The target is a bacterial transcriptional regulator of the ArsR family.

Target sequence: MPTDVLSTTFAALADPTRRAILARLRSGECSVTELAEPFDMSMPAVSKHLRVLERAGLIERRRDAQWRRCRINAGPLKEVVDWAEHYRHLWEERLDRMDVYLQELQAKEKSHGRKQRGK

The site is almost entirely helical. It includes nonpolar target residues such as F10, L13, L77, V81, W91, L95, M98 and L102, and charged ones such as R19, R26, E85, R88, D96, D99 and E109. The binder is a 65-residue minibinder with two helices.

Starting sequence: SKSKEKEEILKSAQKSYNRAMRILNELLKFLKKNGDSSSETIKFIKETKKFYEFLPFVYVIVALS

Backbone model:
């Protein structure tokens, strides 16, 4: 599995603004102007995010009669899904163990809170 | 039906994301609070968190495309 594709994709998706941009593009192609207004961002700031997404291969530009319309490219996302499904049982098992650990920590904090109530 | 099945898969992915974010963020919070966080444990939690941060959008785009 190419780690460069996964690492680039994970880095691009780590930013909540970039995730929100992709969510908007899921509903249809958008121009930079259409993306900038809802996010209350300058066009240069939106363009910076779009360059990161494009470099990761997560969007592509369409050359119809309209310049700079962006759409989602699902290819790198499909690779992430395939990778995740291949290891799903491992990830879910690890999450279950972390959940047990978290419950133990929360139980200790709850016990300390009871003592502090002055009983 | 296919439409109902796809909707159930997306709901399951969203539930898994919400659960994972709750567990992982609370763990990071506890470990940061006591200062007893090994770099390996924090690294593992952050890597797991990155995996789950993408799932809702990834599943929607791929499964429905």
């Amino acid at each position: 599995m190419p780690t460069d594709v996964l690492s680039t994709t994970f880095a691009a998706l780590a930013d909540p603004t970039r995730r929100a941009i992709l969510a908007r593009l899921r509903s249809g192609e958008c121009s930079v102007t259409e993306l900038a207004e809802p996010f209350d961002m300058s066009m240069p700031a939106v363009s910076k995010h779009l360059r990161v997404l494009e470099r990761a291969g997560l969007i592509e530009r369409r050359r119809d009669a309209q310049w700079r319309r962006c759409r989602i490219n699902a290819g790198p996302l499909k690779e992430v899904v395939d990778w995740a499904e291949h290891y799903r049982h491992l990830w879910e098992e690890r999450l279950d163990r972390m959940d047990v650990y978290l419950q133990e920590l929360q139980a200790k904090e709850k016990s300390h809170g009871r003592k502090q109530r002055g009983k | 039906s296919k439409s109902k099945e796809k909707e159930e898969i997306l709901k399951s992915a969203q539930k898994s994301y919400n659960r994972a974010m709750r567990i992982l963020n609370e763990l990071l919070k506890f470990l940061k609070k006591n200062g007893d966080s090994s770099s390996e444990t924090i690294k593992f939690i952050k890597e797991t968190k990155k995996f789950y941060e993408f799932l809702p959008f990834v599943y929607v785009i791929v499964a429905l495309s």

All structures and binding outcomes here are computational predictions, and none has been measured.

In step 1, what comes of F57L and Y59K in the binder's second helix? The starting design has no reliable placement on the target, so its contacts are unknown.

Result: Predicted affinity is about the same. Exchanging two aromatic rings for leucine and lysine leaves the placement unresolved, and the starting design stays.

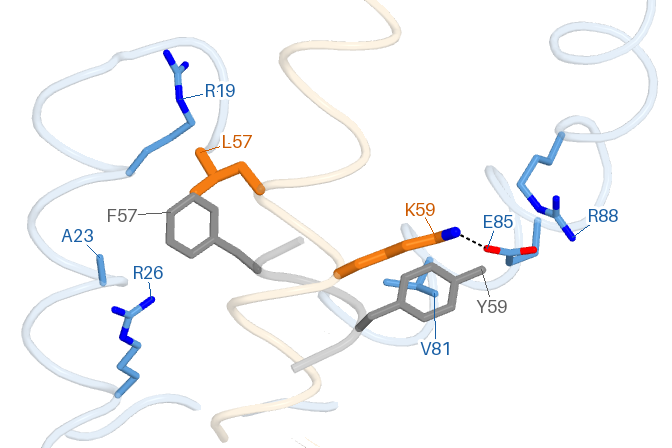
Binder substitutions F57L and Y59K with target R19, R26, V81 and E85, showing old side chains in gray, new ones in orange and target residues in blue. Throughout, dashed lines are the polar contacts of just the one model drawn; some don't hold up in repeat predictions, and the text doesn't count them.

Step 2 tries R19W in the binder's first helix, where the arginine has no known partner. How does a bulky aromatic compare with a positive charge?

Result: There is a predicted loss. Neither design docks convincingly, so contacts cannot explain it.

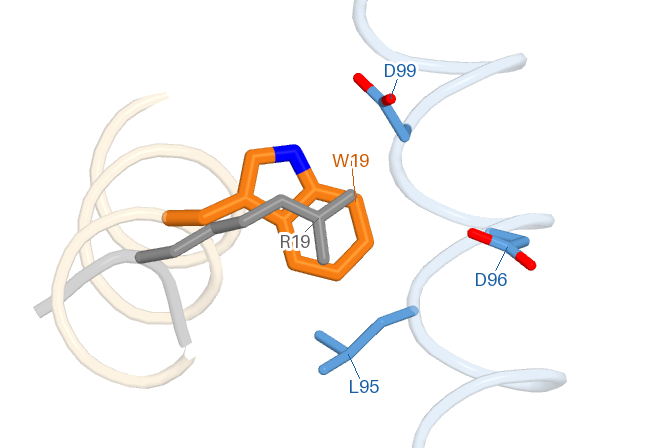
Binder substitution R19W with target L95, D96 and D99.

What does Y59R do in step 3, putting a positive charge in place of a second-helix tyrosine whose contacts are unknown?

Result: Predicted binding hardly changes. Arginine here is not enough to settle the binder on the target.

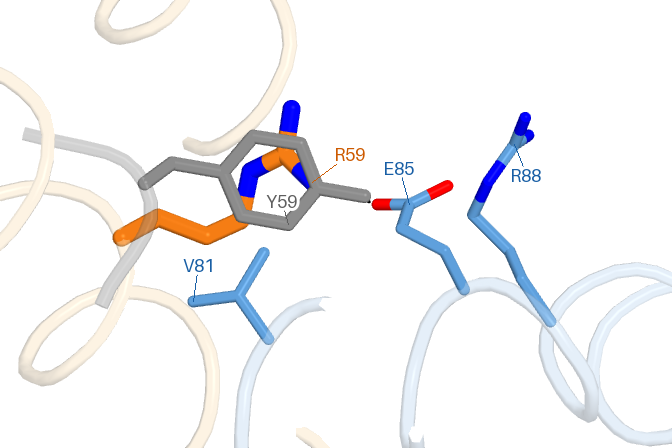
Binder substitution Y59R with target V81, E85 and R88.

Step 4 reshapes two nonpolar residues in the first helix of the unplaced starting design. How do I23M and L27F fare?

Result: Predicted affinity is lower. The binding geometry remains uncertain, and the effects of the flexible methionine and the larger phenylalanine cannot be separated.

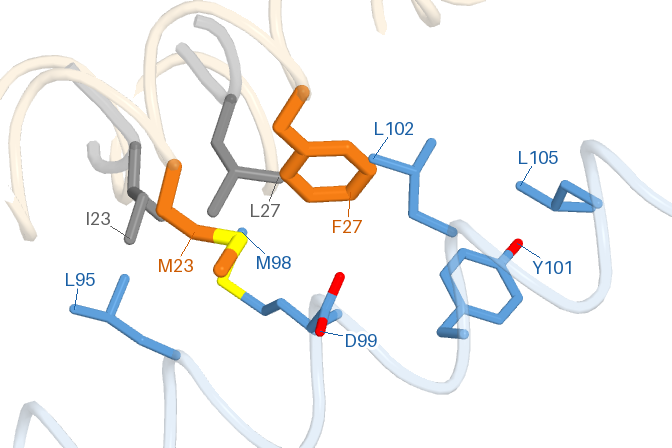
Binder substitutions I23M and L27F with target L95, M98, Y101 and L102.

What follows in step 5 from E26M and E53K, which remove from each binder helix a glutamate with no established contacts?

Result: The prediction is essentially unchanged. The more positive binder still finds no dependable position.

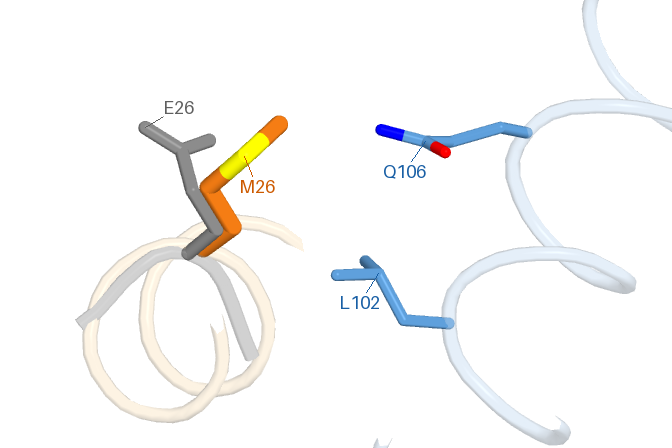
Binder substitution E26M with target L102 and Q106, the old binder superimposed on the new pose.

Step 6 makes F54Q and V58A in the second helix, again with the old contacts unknown. What is the effect of less hydrophobic bulk?

Result: There is no clear predicted gain or loss, and still no trustworthy placement. The starting sequence remains the best design so far.

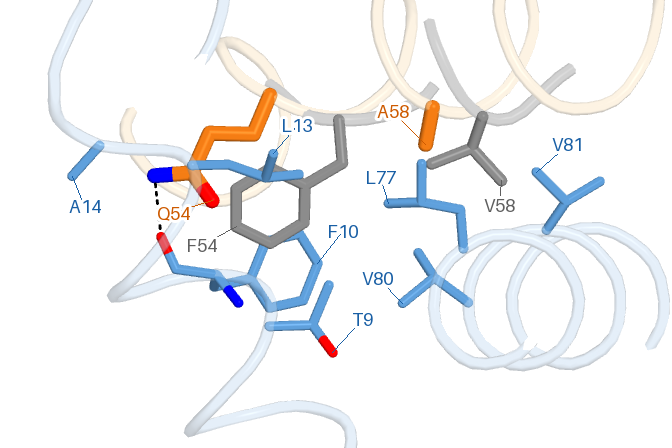
Binder substitutions F54Q and V58A with target F10, L13, L77 and V81.

What happens in step 7 when V58A and Y59K are combined, at neighboring second-helix positions with no known partners?

Result: The predicted gain is large, and both substitutions are carried forward. The binder now has a defined placement, with its A58 lightly brushing target L77 and V81. Binder K59 rests against target V81 and forms a salt bridge with E85, though the like charge of R88 is close. The small alanine may let the helix approach closely enough for the lysine to pair. Each substitution made little difference with another partner, so neither gets sole credit.

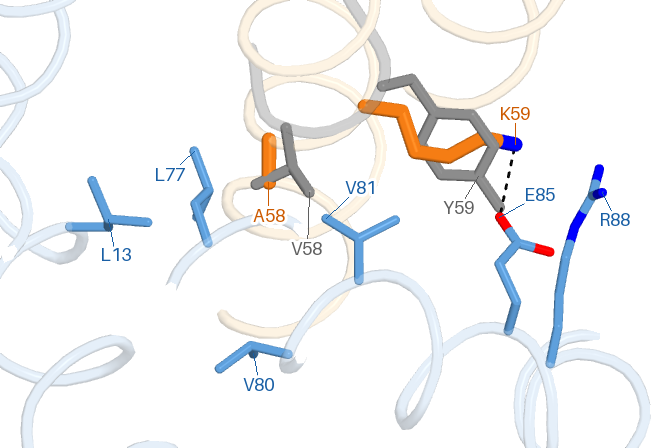
Binder substitutions V58A and Y59K with target L77, V81, E85 and R88.

Binder F54, in the second helix, lies against target T9, F10, L13 and V80. What does F54I bring in step 8?

Result: Predicted affinity is higher, and the substitution is kept. I54 holds on to target F10 and L13 and reaches A14, giving up T9 and V80, while binder Y52 loses contact with target E92. A compact, branched side chain probably fits this nonpolar patch better than a broad ring.

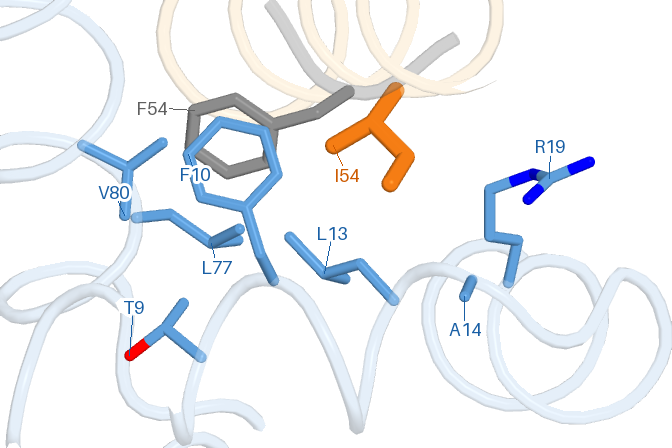
Binder substitution F54I with target T9, F10, L13, A14 and V80.

Next door, binder E53 just grazes target R19. How does reversing its charge with E53K turn out in step 9?

Result: A large predicted loss follows, so E53 stays. K53 makes no lasting contact with the target. Charges act over a distance, so the lysine likely turns an attraction to target R19 into a repulsion, however light the original contact.

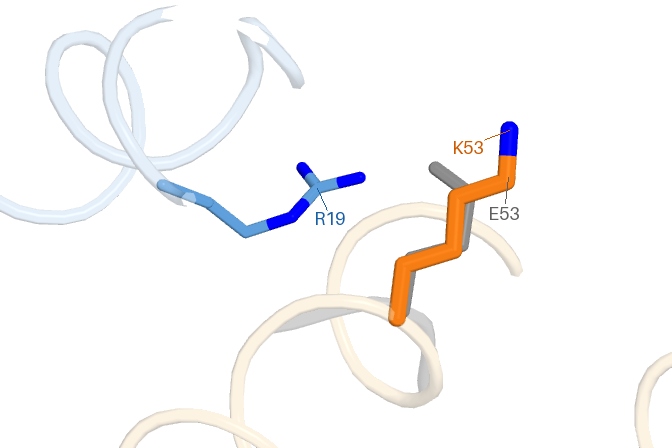
Binder substitution E53K with target R19.

In the first helix, binder R19 forms salt bridges with target D96 and D99, and binder E26 leans on target L102. What do R19W and E26W do in step 10?

Result: Predicted affinity is far lower, and the binder can no longer be placed reliably. Losing the salt bridges is a plausible cause, and R19W alone is also unfavorable in step 2, but the second tryptophan may contribute.

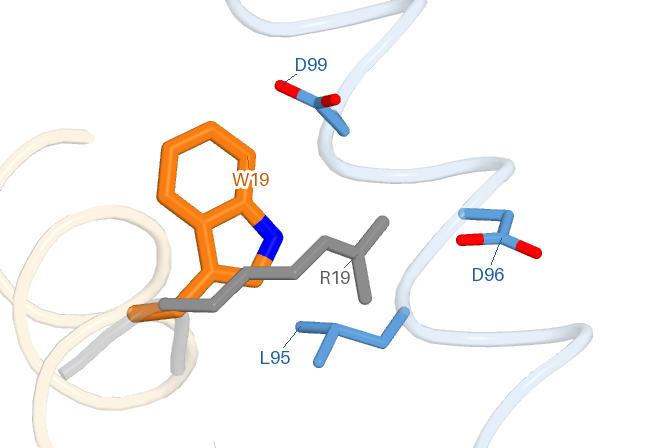
Binder substitution R19W with target L95, D96 and D99.

Further along that helix, binder F30 contacts target L102, L105, Q106 and E109, and binder K33 forms a salt bridge with E109. How does step 11 fare with F30L and K33D?

Result: Predicted affinity stays about level, and the pair is not adopted. L30 only skims the same four residues, and D33 has no stable partner. New packing of binder I45 on target M98 and binder T48 on target R94 may offset what is lost.

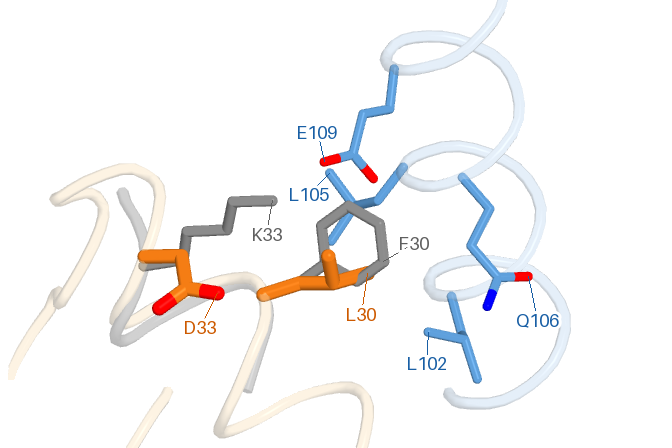
Binder substitutions F30L and K33D with target L102, L105, Q106 and E109.

Step 12 changes the same F30 along with binder L31, which has no consistent target contact. What comes of F30I and L31F?

Result: There is little predicted change, and the best design so far stands. I30 touches only target L105, while F31 reaches Y101 and L105. The ring gained at one position may make up for the ring lost at the other.

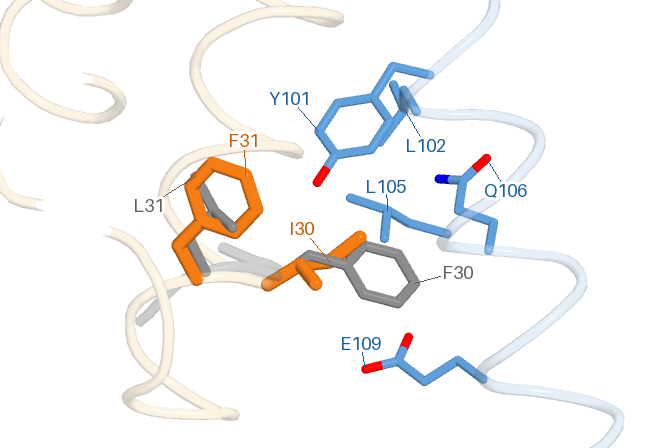
Binder substitutions F30I and L31F with target Y101, L102, L105, Q106 and E109.

Binder L24, in the first helix, sits against target L95 and M98, while binder E53 lightly meets target R19. What follows from L24A and E53R in step 13?

Result: The pair gives a predicted loss. A24 scarcely reaches target M98, and R53 grazes target R19. Reduced packing and like-charge repulsion could both contribute, apparently outweighing a new contact from binder I45 to target M98 and a salt bridge from binder E47 to target R94.

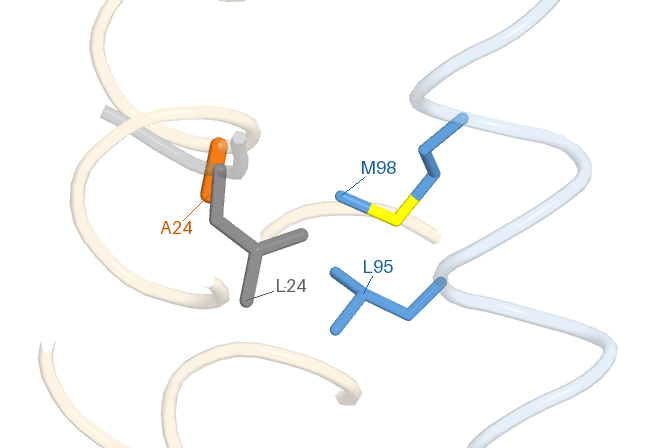
Binder substitution L24A with target L95 and M98.

Binder S16, in the first helix, has no regular partner, whereas binder Y52, in the second, hydrogen-bonds to the backbone of target W91 and touches L95. How do S16E and Y52H fare in step 14?

Result: They bring a predicted gain and join the best design so far. E16 forms a salt bridge with target R88, and H52 nestles against W91. Binder L55, F57 and A58 gain packing with target W91, L13 and L77 respectively, while binder L24 loses target M98 and binder T48 loses W91. The new charge pair and a snugger second helix may both help, but neither substitution is tested alone.

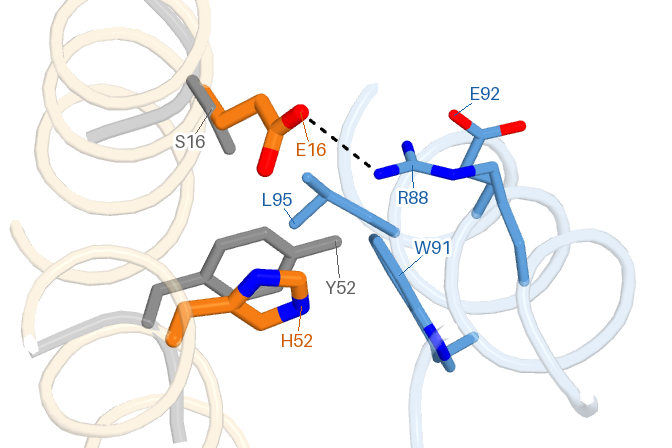
Binder substitutions S16E and Y52H with target R88, W91, E92 and L95.

Binder L24 now touches target L95, and binder K59 contacts target V81 and pairs with E85, near R88. What do L24K and K59E do in step 15?

Result: Predicted affinity is much lower, and the placement becomes uncertain. E59 would probably repel target E85, and K24 would put a charge against nonpolar L95. Either or both could be responsible.

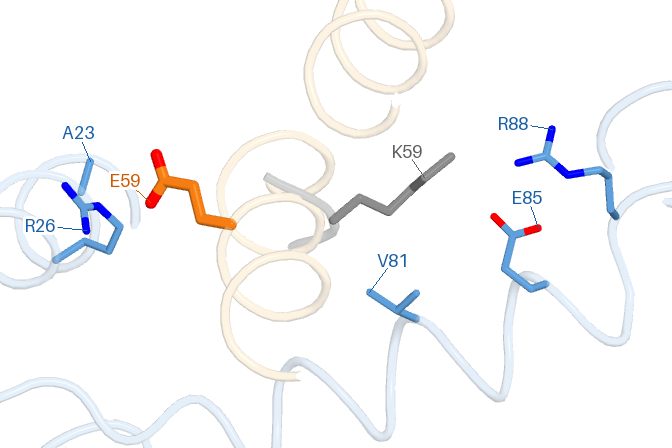
Binder substitution K59E with target V81, E85 and R88, the variant superimposed on the earlier design's pose.

Binder S3, at the beginning of the first helix, makes no sustained target contact. What is the effect of S3E in step 16?

Result: Predicted binding is much the same, and serine stays. E3 also finds no partner, presumably because it lies too far from the interface.

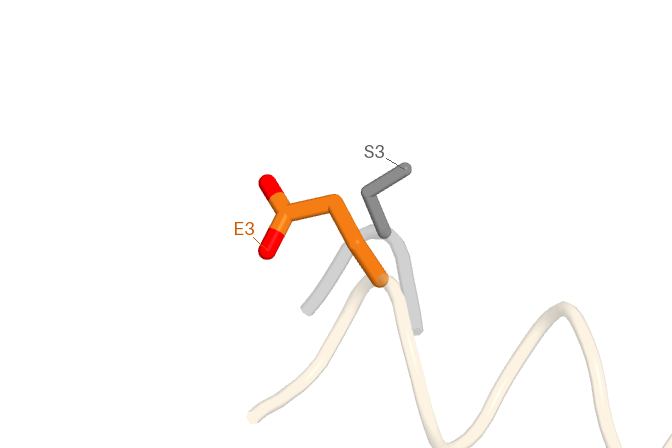
Binder substitution S3E, with no target residue near enough to draw.

Binder L27, in the first helix, fits against target M98, Y101 and L102, and binder L64, in the second, against target R26. How does step 17 turn out with L27F and L64D?

Result: Predicted affinity is lower. F27 keeps target Y101 and L102 but loses M98, and D64 forms a salt bridge with R26. Binder R22, L24 and I61 gain contacts with target D99, M98 and I72 respectively, while binder T48 and F57 lose target M98 and L13. L27F also features in the predicted loss of step 4, suggesting that the ring fits poorly, although it is never isolated.

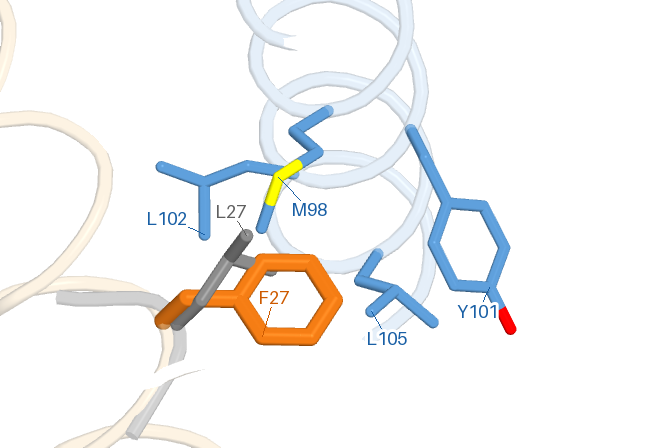
Binder substitution L27F with target M98, Y101, L102 and L105.

Binder F57, in the second helix, contacts target L13, R19 and L22. What does F57L do by itself in step 18?

Result: Predicted affinity is about unchanged, and F57 is retained. L57 meets target R19 and A23. Binder F51, E53 and V60 gain packing with target W83, R19 and R26 respectively, while binder L64 loses R26. The interface seems able to adjust around either hydrophobic side chain.

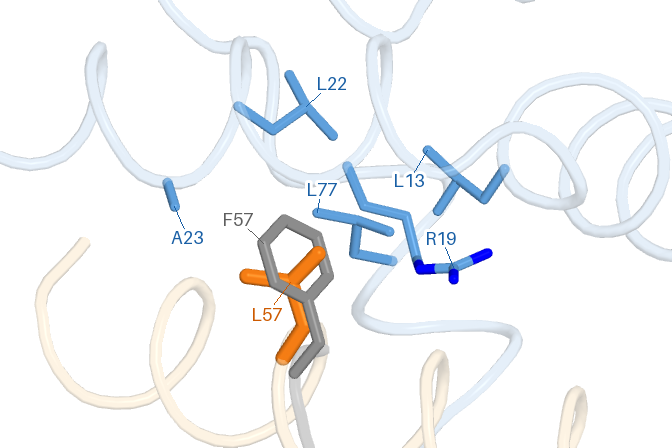
Binder substitution F57L with target L13, R19, L22, A23 and L77.

The best design overall comes from step 14 and carries S16E, Y52H, F54I, V58A and Y59K. Its predicted affinity is far higher than that of the start, and its interface is modelled with confidence.

Final sequence: SKSKEKEEILKSAQKEYNRAMRILNELLKFLKKNGDSSSETIKFIKETKKFHEILPFAKVIVALS

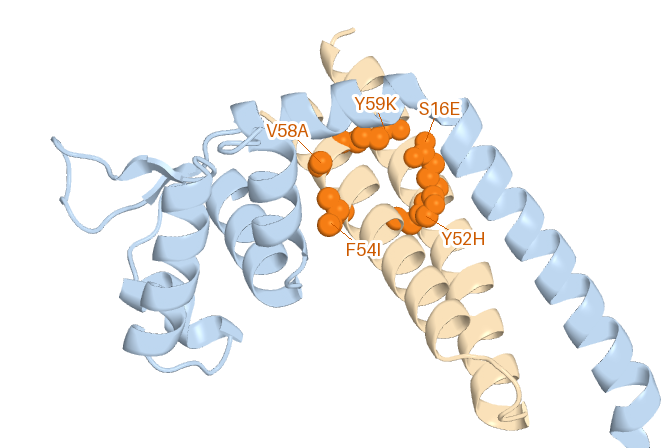
The final complex, with the target pale blue, the binder pale orange and side chains that differ from the start as orange spheres.

What does this target want from a binder?

The predictions favor two helices with closely fitting nonpolar faces. On the binder's first helix, A20, I23, L24, L27, F30 and L31 cover the target stretch around L95, M98, Y101, L102 and L105. On the second, F51, I54, L55, F57, I61 and V62 cover target F10, L13, L77, V81 and W91. Fit appears to matter more than bulk: isoleucine is preferred to phenylalanine at binder position 54, and the smaller A58 and H52 each belong to a favorable pair. Binder positions 30 and 57 appear to tolerate other hydrophobic residues.

The predictions also favor complementary charges around this core. In the final model, acidic binder residues E16 and E53 pair with target R88 and R19. Among the binder's basic residues, R19 pairs with target D96 and D99, K59 with E85, and the seemingly more dispensable K33 with E109.

They argue most directly against a positive charge at binder position 53 and tryptophan at 19. Paired substitutions also caution against shrinking or charging binder L24, enlarging L27 to phenylalanine and making position 59 acidic.